Side-chain preferences of an antibody Fv against a DUF488 protein

An arginine, positively charged and able to donate several hydrogen bonds, stood out among the leucines and aromatic residues of the site studied here. The target was a DUF488 domain-containing protein from Methanosarcinales, possibly one domain of it, and the binder was an antibody Fv. No affinity was measured, and every structure and outcome below is a prediction.

Target sequence: MLKETYLAKMKQTGKENPDAAFIVVTRSAGHLLSPSWKLLNDYKDGRIDWAQYTERFRREMDCDLCRSEMKRIWDLSQTKDVYLVCFEKDGENCHRHILMGMMVERFGRQDIDRR

Starting Fv: VH: DVQLQESGPSLVKPSQTLSLTCSVTGDSIDFHQRSWIRKFPGNRLEYMGYVFFRDEIYYNPSLKSRISITRDTSKNQYYLDLNSVTTEDTATYYCANYPGYYWGQGTLVTVSA VL: DIVLTQSPATLSVTPGNSVSLSCRASQSVDLYLHWYQQKSHESPRLLIKFANILESGIPSRFSGSGSGTDFTLSINSVETEDFGMYFCQQSKEQNPTFGGGTKLEIK

Backbone model:
Amino acid sequence: MLKETYLAKMKQTGKENPDAAFIVVTRSAGHLLSPSWKLLNDYKDGRIDWAQYTERFRREMDCDLCRSEMKRIWDLSQTKDVYLVCFEKDGENCHRHILMGMMVERFGRQDIDRR
Amino acid sequence: DVQLQESGPSLVKPSQTLSLTCSVTGDSIDFHQRSWIRKFPGNRLEYMGYVFFRDEIYYNPSLKSRISITRDTSKNQYYLDLNSVTTEDTATYYCANYPGYYWGQGTLVTVSA
Amino acid sequence: DIVLTQSPATLSVTPGNSVSLSCRASQSVDLYLHWYQQKSHESPRLLIKFANILESGIPSRFSGSGSGTDFTLSINSVETEDFGMYFCQQSKEQNPTFGGGTKLEIK
């Protein structure tokens, strides 16, 4: 299953789910599916709102390499629990939610039929 | 398994350009912010900069006028060029994944007349 | 740049005893603080990421704690293989800076 957690909870989530995979998608971790530093800082500094951030992040993830990595993560999540990890707590705006939506949109329609 | 391997000269003369290559195996260089980090005599570590896909490049401001980091995805390599070196640039140079999660073996470069 | 100050500069310990190494940041780095070990003639090795997450393959005698500006690396029951240099690093900002290091040596 594709799931979410946040950095401060990651240690506890790992103890509760010892066989799960954890993928930290923050830019500070250098992950491919992270926002550019410019995008991150534009949002943190208040130059753009969340709707603008979402649109730009989706454009940043619109590349063959990013699609391939999303597919790899999605396929792994079909055999074990996979947690996407950001800094933001549950219910806060974070690009991990946008990634979840993109993966479900691209791959999850087949999985909806399997439910 | 991912491997990072530095290559280049071990001796460079003052005022010349130090040029190093990082060869990456087991991973595409585009997957990470491919970094250069150096360790001076006396154990001081300095992050030098990175190159990343989407034409994203970062240079440490202390090196900005002298440093260039480039990549060649077809060879799965990335490069460091440091211009106008002095003896103060003598260090062990590492390629690494940002921010330092995985390191090459390092190569000692001595700047000496 | 964010300055990291490590203390002590040198720490002498008898194998079997426990130690704590300190890292203090000049401003908050939240949880974006990592710990590295470097033995003589080796590359740095990641021990702890995000203040308290043990890297895969690192012995459980290593642990990290702290957030914001004050961080601690703890080694329970130091083994002879643990002697060497220890560095902290922040990655809160685009320029990830390192501390000056703590040398762990045999007493």
């Amino acid at each position: 299953m594709l799931k979410e957690t946040y950095l401060a909870k990651m240690k506890q989530t790992g103890k509760e789910n010892p066989d799960a995979a954890f993928i930290v998608v923050t830019r500070s971790a250098g992950h491919l599916l992270s926002p550019s530093w410019k995008l991150l800082n534009d949002y943190k500094d208040g130059r753009i709102d969340w709707a603008q951030y979402t649109e730009r992040f989706r454009r940043e993830m619109d590349c063959d390499l990013c699609r391939s990595e999303m597919k790899r993560i999605w396929d792994l999540s079909q055999t074990k629990d996979v947690y996407l990890v950001c800094f933001e707590k549950d219910g806060e705006n974070c690009h991990r939610h946008i990634l979840m939506g993109m993966m479900v949109e691209r791959f999850g329609r087949q999985d909806i039929d399997r439910r | 398994d991912v491997q990072l391997q530095e290559s280049g000269p071990s001796l460079v003369k003052p005022s010349q350009t130090l040029s190093l290559t990082c060869s990456v195996t087991g991973d595409s260089i585009d997957f990470h912010q491919r970094s250069w980090i150096r360790k001076f005599p006396g154990n001081r570590l300095e992050y030098m900069g990175y190159v990343f896909f989407r034409d994203e490049i970062y240079y440490n401001p202390s090196l900005k006028s002298r440093i260039s980091i480039t990549r060649d995805t077809s060879k799965n390599q990335y490069y460091l060029d440091l211009n106008s070196v002095t003896t103060e640039d003598t260090a062990t140079y590492y390629c690494a994944n940002y921010p330092g999660y995985y390191w090459g073996q390092g190569t000692l470069v001595t700047v000496s007349a | 740049d964010i300055v990291l100050t490590q203390s002590p500069a040198t720490l002498s310990v008898t194998p079997g005893n426990s130690v704590s190494l300190s890292c203090r940041a000049s401003q908050s780095v939240d949880l974006y603080l990592h710990w590295y070990q470097q033995k003589s003639h080796e590359s740095p090795r990641l021990l702890i990421k995000f203040a308290n997450i043990l890297e895969s393959g690192i012995p459980s005698r290593f642990s990290g704690s702290g957030s914001g500006t004050d961080f601690t690396l703890s080694i329970n029951s130091v083994e002879t293989e643990d002697f060497g240099m220890y560095f902290c690093q922040q990655s809160k900002e685009q320029n990830p800076t390192f501390g000056g290091g703590t040398k762990l040596e045999i007493k």

Residues are numbered sequentially along each chain. The prefixes H: and L: mark the binder's heavy and light chains, and target residues carry none. Each mutant was compared with the parent sequence, the best design up to that point.

The first mutant, L:Tyr32Leu, replaced a CDR-L1 ring that lay against Leu7, Ser28 and Phe87. It outperformed the starting design in silico and became the parent sequence. Leucine kept only the Ser28 contact, while L:Ser91 exchanged a backbone hydrogen bond to Ser28 for packing. A smaller side chain may have fitted more easily beside this helical serine.

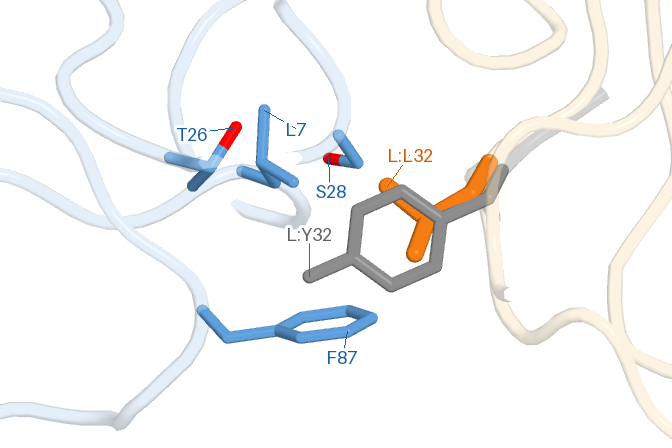
L:Tyr32Leu near Leu7, Ser28 and Phe87, with the old side chain gray, the new one orange and target residues blue. In every panel, a dashed line is a polar contact in that particular model; only those that persist from model to model count as bonds in the text.

In CDR-H2, H:Arg54Phe removed an arginine that hydrogen-bonded to the Glu60 backbone and sat near the like-charged Arg27. The mutant was predicted to bind far worse. The phenylalanine could not be placed reliably. The arginine's hydrogen bonding probably mattered more than any repulsion from Arg27.

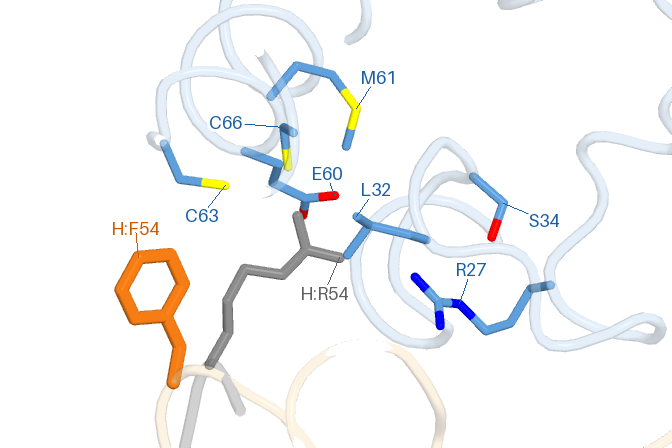
H:Arg54Phe with Arg27, Glu60, Cys63 and Cys66.

L:Asp30Asn + L:Glu93Gln neutralized two acids, one in CDR-L1 resting on Phe87 and one in CDR-L3 grazing Trp37. Predicted binding was essentially unchanged. Both amides kept these contacts, suggesting that neither charge was essential.

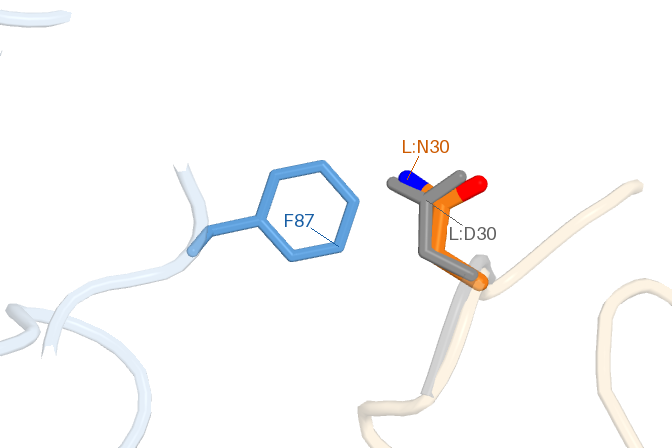
L:Asp30Asn beside Phe87.

H:Tyr98Thr + H:Tyr101Phe altered two CDR-H3 tyrosines that contacted Ser28 and Ala29, respectively. This pair roughly matched the parent sequence in silico. Threonine only brushed Ala29 and Gly30, phenylalanine stayed on Ala29, and L:Ser91 lost a hydrogen bond to the Ser28 backbone seen in this comparison's parent model. Both tyrosines appeared replaceable.

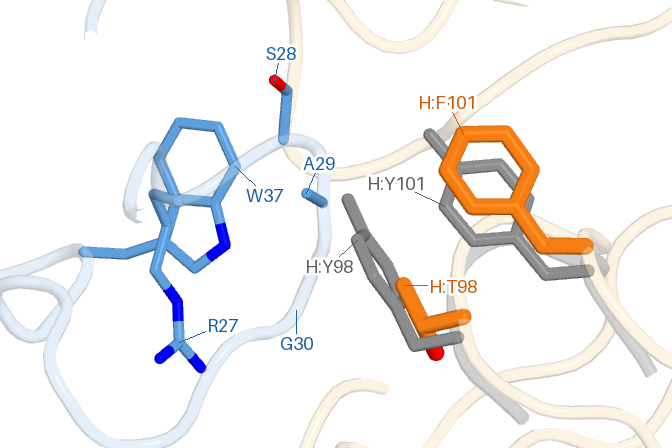
H:Tyr98Thr + H:Tyr101Phe near Ser28, Ala29 and Gly30.

H:Phe52Ile + L:Phe50Tyr changed a CDR-H2 ring on Leu32 and a CDR-L2 ring on Leu7 and Val24. The mutant underperformed in silico. Tyrosine retained its partners, but isoleucine met Trp37 instead. H:Asp30 gained Leu65, while the H:Glu56 salt bridge to Arg27, the H:Arg54 bond to Glu60 and L:Ser91 packing on Ser28 disappeared. The H:Phe52 ring may have positioned its polar neighbours, although the two substitutions were not separated.

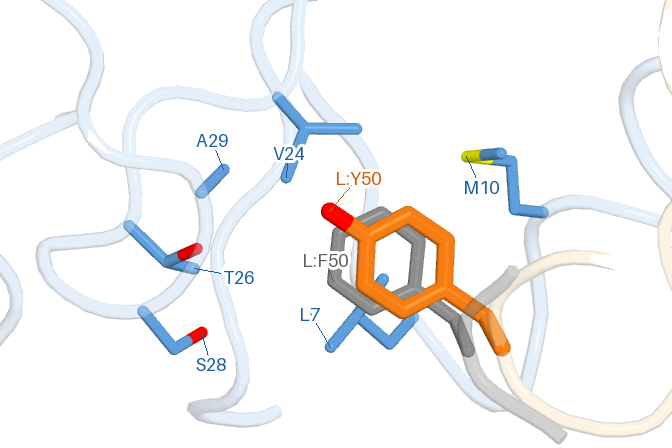
L:Phe50Tyr with Leu7, Val24 and Ala29.

L:Ile53Tyr enlarged a CDR-L2 residue that leaned on Lys11. It made little difference to predicted binding. Tyrosine reached Met10 as well as Lys11, so added contact did not by itself bring a gain.

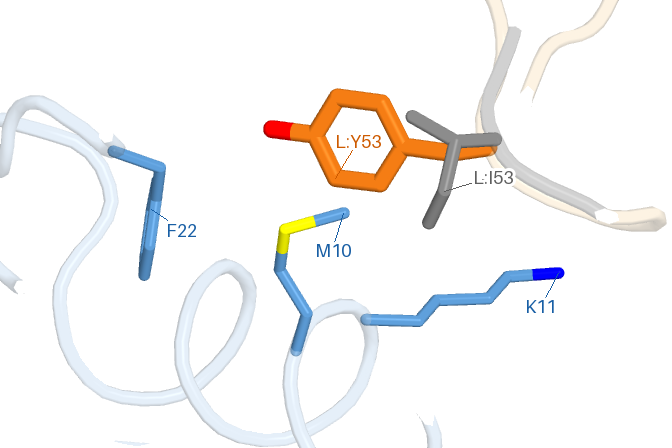
L:Ile53Tyr beside Met10, Lys11 and Phe22.

L:Leu32Trp + L:Gln94Leu replaced the CDR-L1 leucine on Ser28 and a CDR-L3 glutamine on Trp37. Far worse binding was predicted, and neither new residue had a dependable modelled position. Crowding by tryptophan would agree with the earlier preference for leucine over tyrosine, but losing the glutamine may also have contributed.

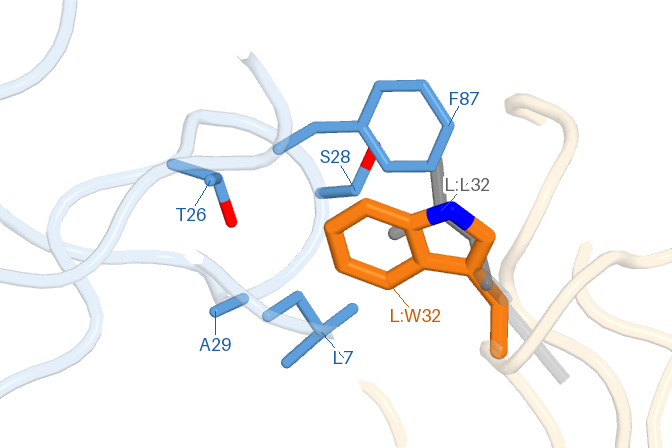
L:Leu32Trp among Leu7, Ser28 and Phe87.

H:Phe52Gln + H:Tyr98Asp put polar groups in place of rings that touched Leu32 and Ser28, respectively. In silico, it underperformed the parent sequence. Glutamine found no stable partner and aspartate scarcely reached Ala29. H:Asp30 gained Leu65, but L:Leu32 left Ser28, H:Arg54 no longer lay near Arg27, and the H:Glu56 salt bridge broke again. That repetition pointed to a supporting role for H:Phe52, without isolating it.

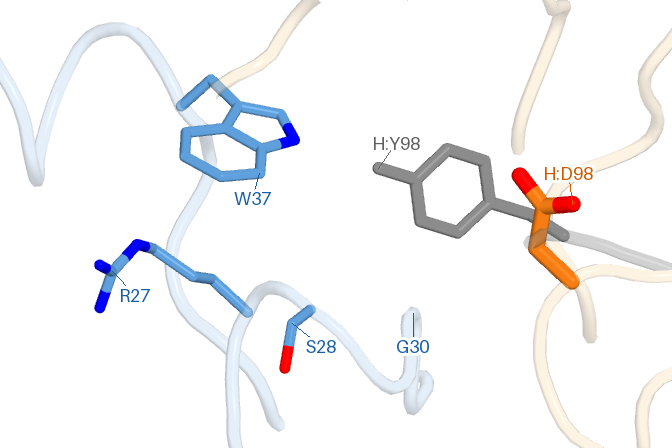
H:Tyr98Asp near Arg27, Ser28 and Gly30.

H:Tyr50Phe + L:Ser91Leu removed two hydroxyls. The CDR-H2 tyrosine had skimmed Trp37, and the CDR-L3 serine had packed against Ser28 and bonded to its backbone. The computed outcome was about even. Phenylalanine settled on Trp37 and H:Glu56 bonded to that residue's backbone, whereas leucine hardly met Ser28 and H:Phe31 lost Leu32. Gains and losses may have cancelled.

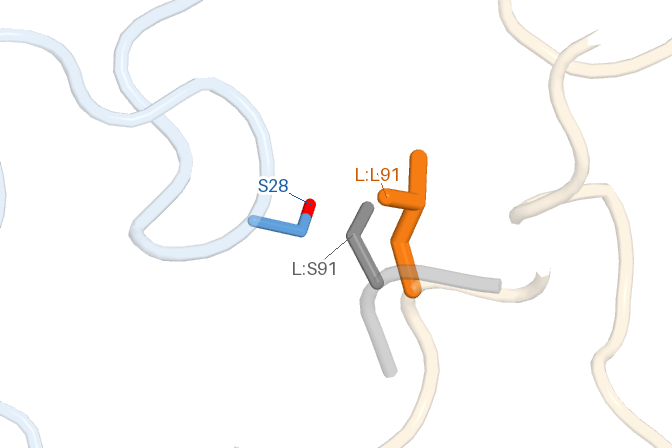
L:Ser91Leu beside Ser28.

In CDR-H1, H:Phe31Ile replaced a ring spanning Leu32 and Leu65. The mutant was predicted to bind about as well as its parent. Isoleucine only grazed Leu32, but new contacts of H:Asp30 with Leu65 and H:Tyr98 with Gly30 perhaps compensated.

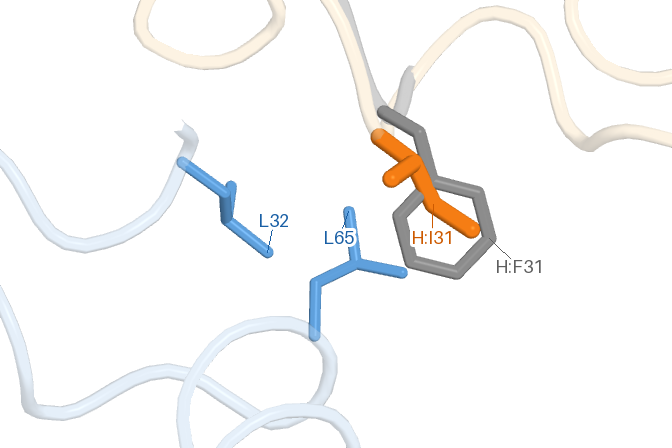
H:Phe31Ile with Leu32 and Leu65.

The adjacent substitution, H:Asp30Tyr, changed an acid in marginal contact with the same leucines. Predicted binding held level. Tyrosine packed against Leu65, H:Tyr98 reached Gly30, and H:Arg54 was no longer close to Arg27. These seemingly favorable changes did not explain the neutral result.

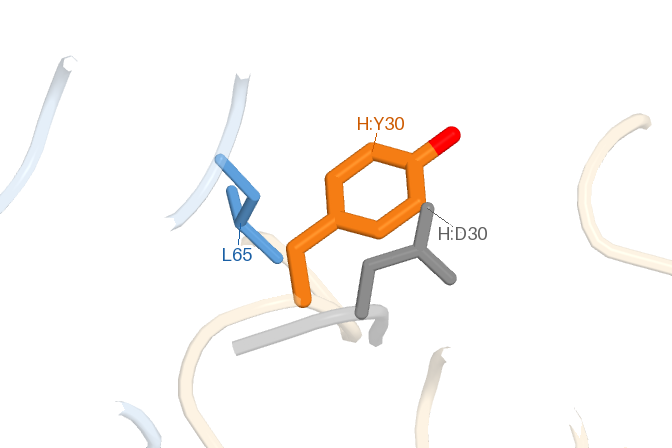
H:Asp30Tyr beside Leu65.

L:Glu93Ser shortened the CDR-L3 acid at the fringe of Trp37. No appreciable change was computed. Serine touched Trp37 just as lightly, as glutamine had, consistent with a peripheral position.

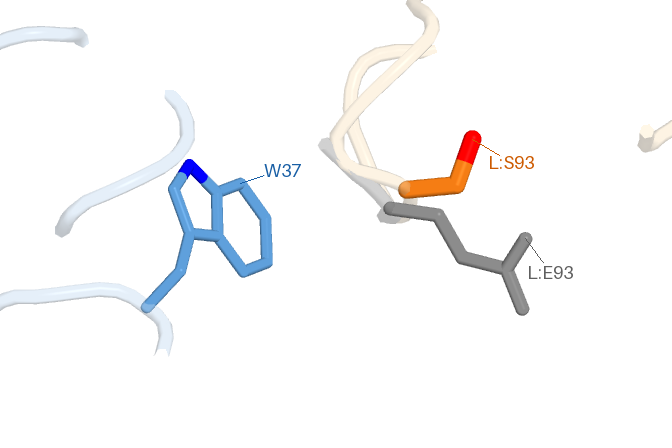
L:Glu93Ser beside Trp37.

H:Phe31Tyr + L:Phe50Ile altered the CDR-H1 ring on Leu32 and Leu65 and the CDR-L2 ring on Leu7 and Val24. The pair was predicted to bind worse. Tyrosine held only Leu65, isoleucine kept both partners, and L:Ile53 lost Lys11. Since H:Phe31 had tolerated isoleucine, poorer hydrophobic packing at L:50 was a plausible cause, though the added hydroxyl could not be excluded.

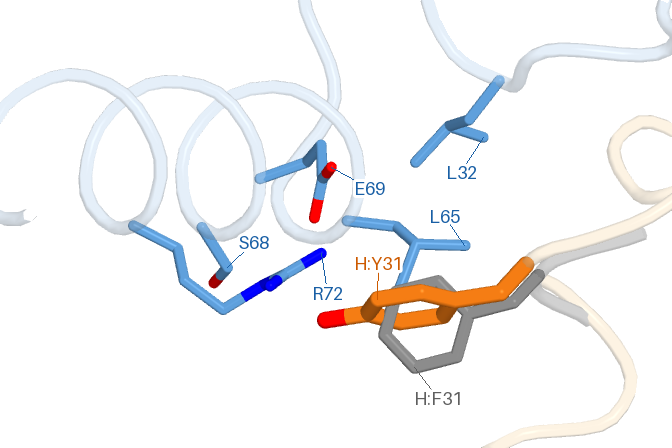
H:Phe31Tyr with Leu32, Leu65 and Glu69.

H:Gln33Ser + L:Ser91Thr was made in a parent sequence still carrying only L:Tyr32Leu. The CDR-H1 glutamine had hydrogen-bonded to Arg27, and the CDR-L3 serine had both packed against and bonded to Ser28. The mutant outperformed its parent in silico, and both substitutions were carried forward. The new serine made no lasting contact, and threonine kept only the packing on Ser28. H:Phe31 lost Leu32, but H:Phe53 gained His31 and H:Arg54 added hydrogen bonds to the Leu32 and Ser34 backbones. A shorter residue at H:33 may have let CDR-H2 settle closer, but neither substitution was tested alone.

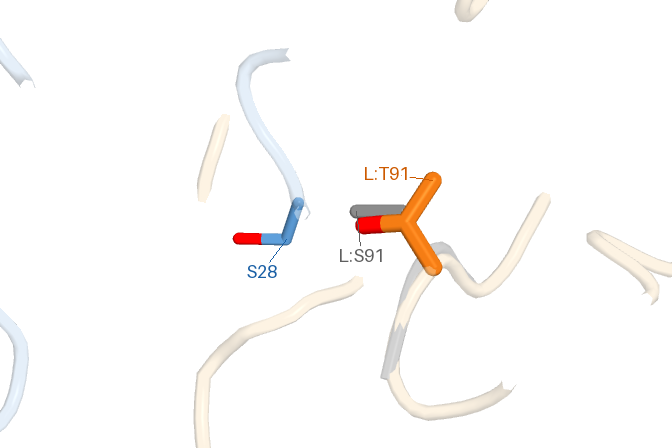
L:Ser91Thr beside Ser28.

H:Arg54Asn shortened the CDR-H2 arginine, which remained near Arg27, now bonded to the backbones of Leu32, Ser34 and Glu60, and lay against Cys63 and Cys66. Predicted binding was worse than for the new parent sequence. Asparagine held no consistent contact. H:Phe53 traded His31 for Leu65, and L:Leu32 took over Phe87 from L:Asp30. Like phenylalanine, asparagine presumably lacked the necessary combination of reach and hydrogen-bond donors.

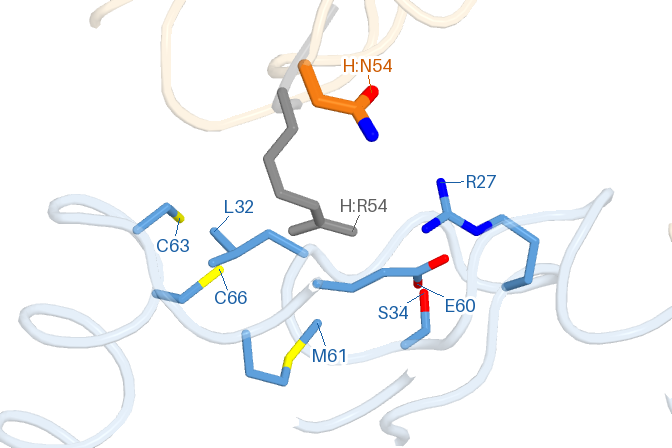
H:Arg54Asn with Leu32, Ser34, Glu60, Cys63 and Cys66.

The best design overall therefore carried H:Gln33Ser + L:Tyr32Leu + L:Ser91Thr. It was predicted to bind far better than the starting Fv, with moderate confidence in the modelled interface.

Final Fv: VH: DVQLQESGPSLVKPSQTLSLTCSVTGDSIDFHSRSWIRKFPGNRLEYMGYVFFRDEIYYNPSLKSRISITRDTSKNQYYLDLNSVTTEDTATYYCANYPGYYWGQGTLVTVSA VL: DIVLTQSPATLSVTPGNSVSLSCRASQSVDLLLHWYQQKSHESPRLLIKFANILESGIPSRFSGSGSGTDFTLSINSVETEDFGMYFCQQTKEQNPTFGGGTKLEIK

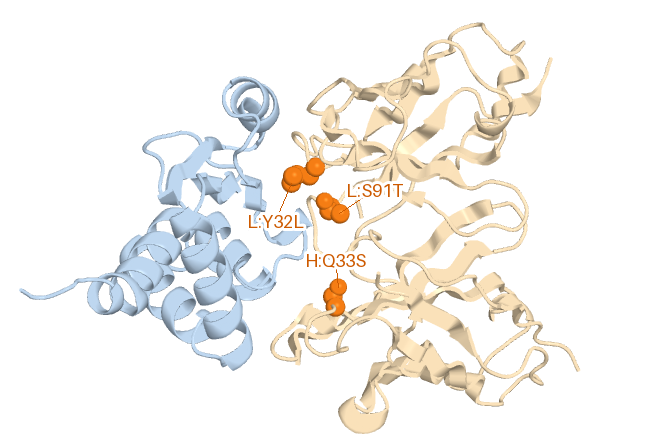
The final complex, with the target pale blue, the binder pale orange and side chains differing from the start as orange spheres.

For this target, the predictions favored a polar CDR-H2 network supported by hydrophobic packing. Arginine at H:54 reached the target backbone, glutamate at H:56 paired with Arg27, and phenylalanines at H:52 and H:53 covered Arg27, His31 and Leu32, although H:53 and H:56 were never varied. In the light chain they favored leucine at L:32 against Ser28 and phenylalanine at L:50 against Leu7, Val24 and Ala29. Serine at H:33 and threonine at L:91 were favored as a pair. Positions H:30, L:30, L:53 and L:93 accepted the changes tried without benefit. The predictions argued most directly against replacing H:Arg54 and, on evidence from paired substitutions, against replacing H:Phe52 or L:Phe50, or combining a bulky ring at L:32 with leucine at L:94.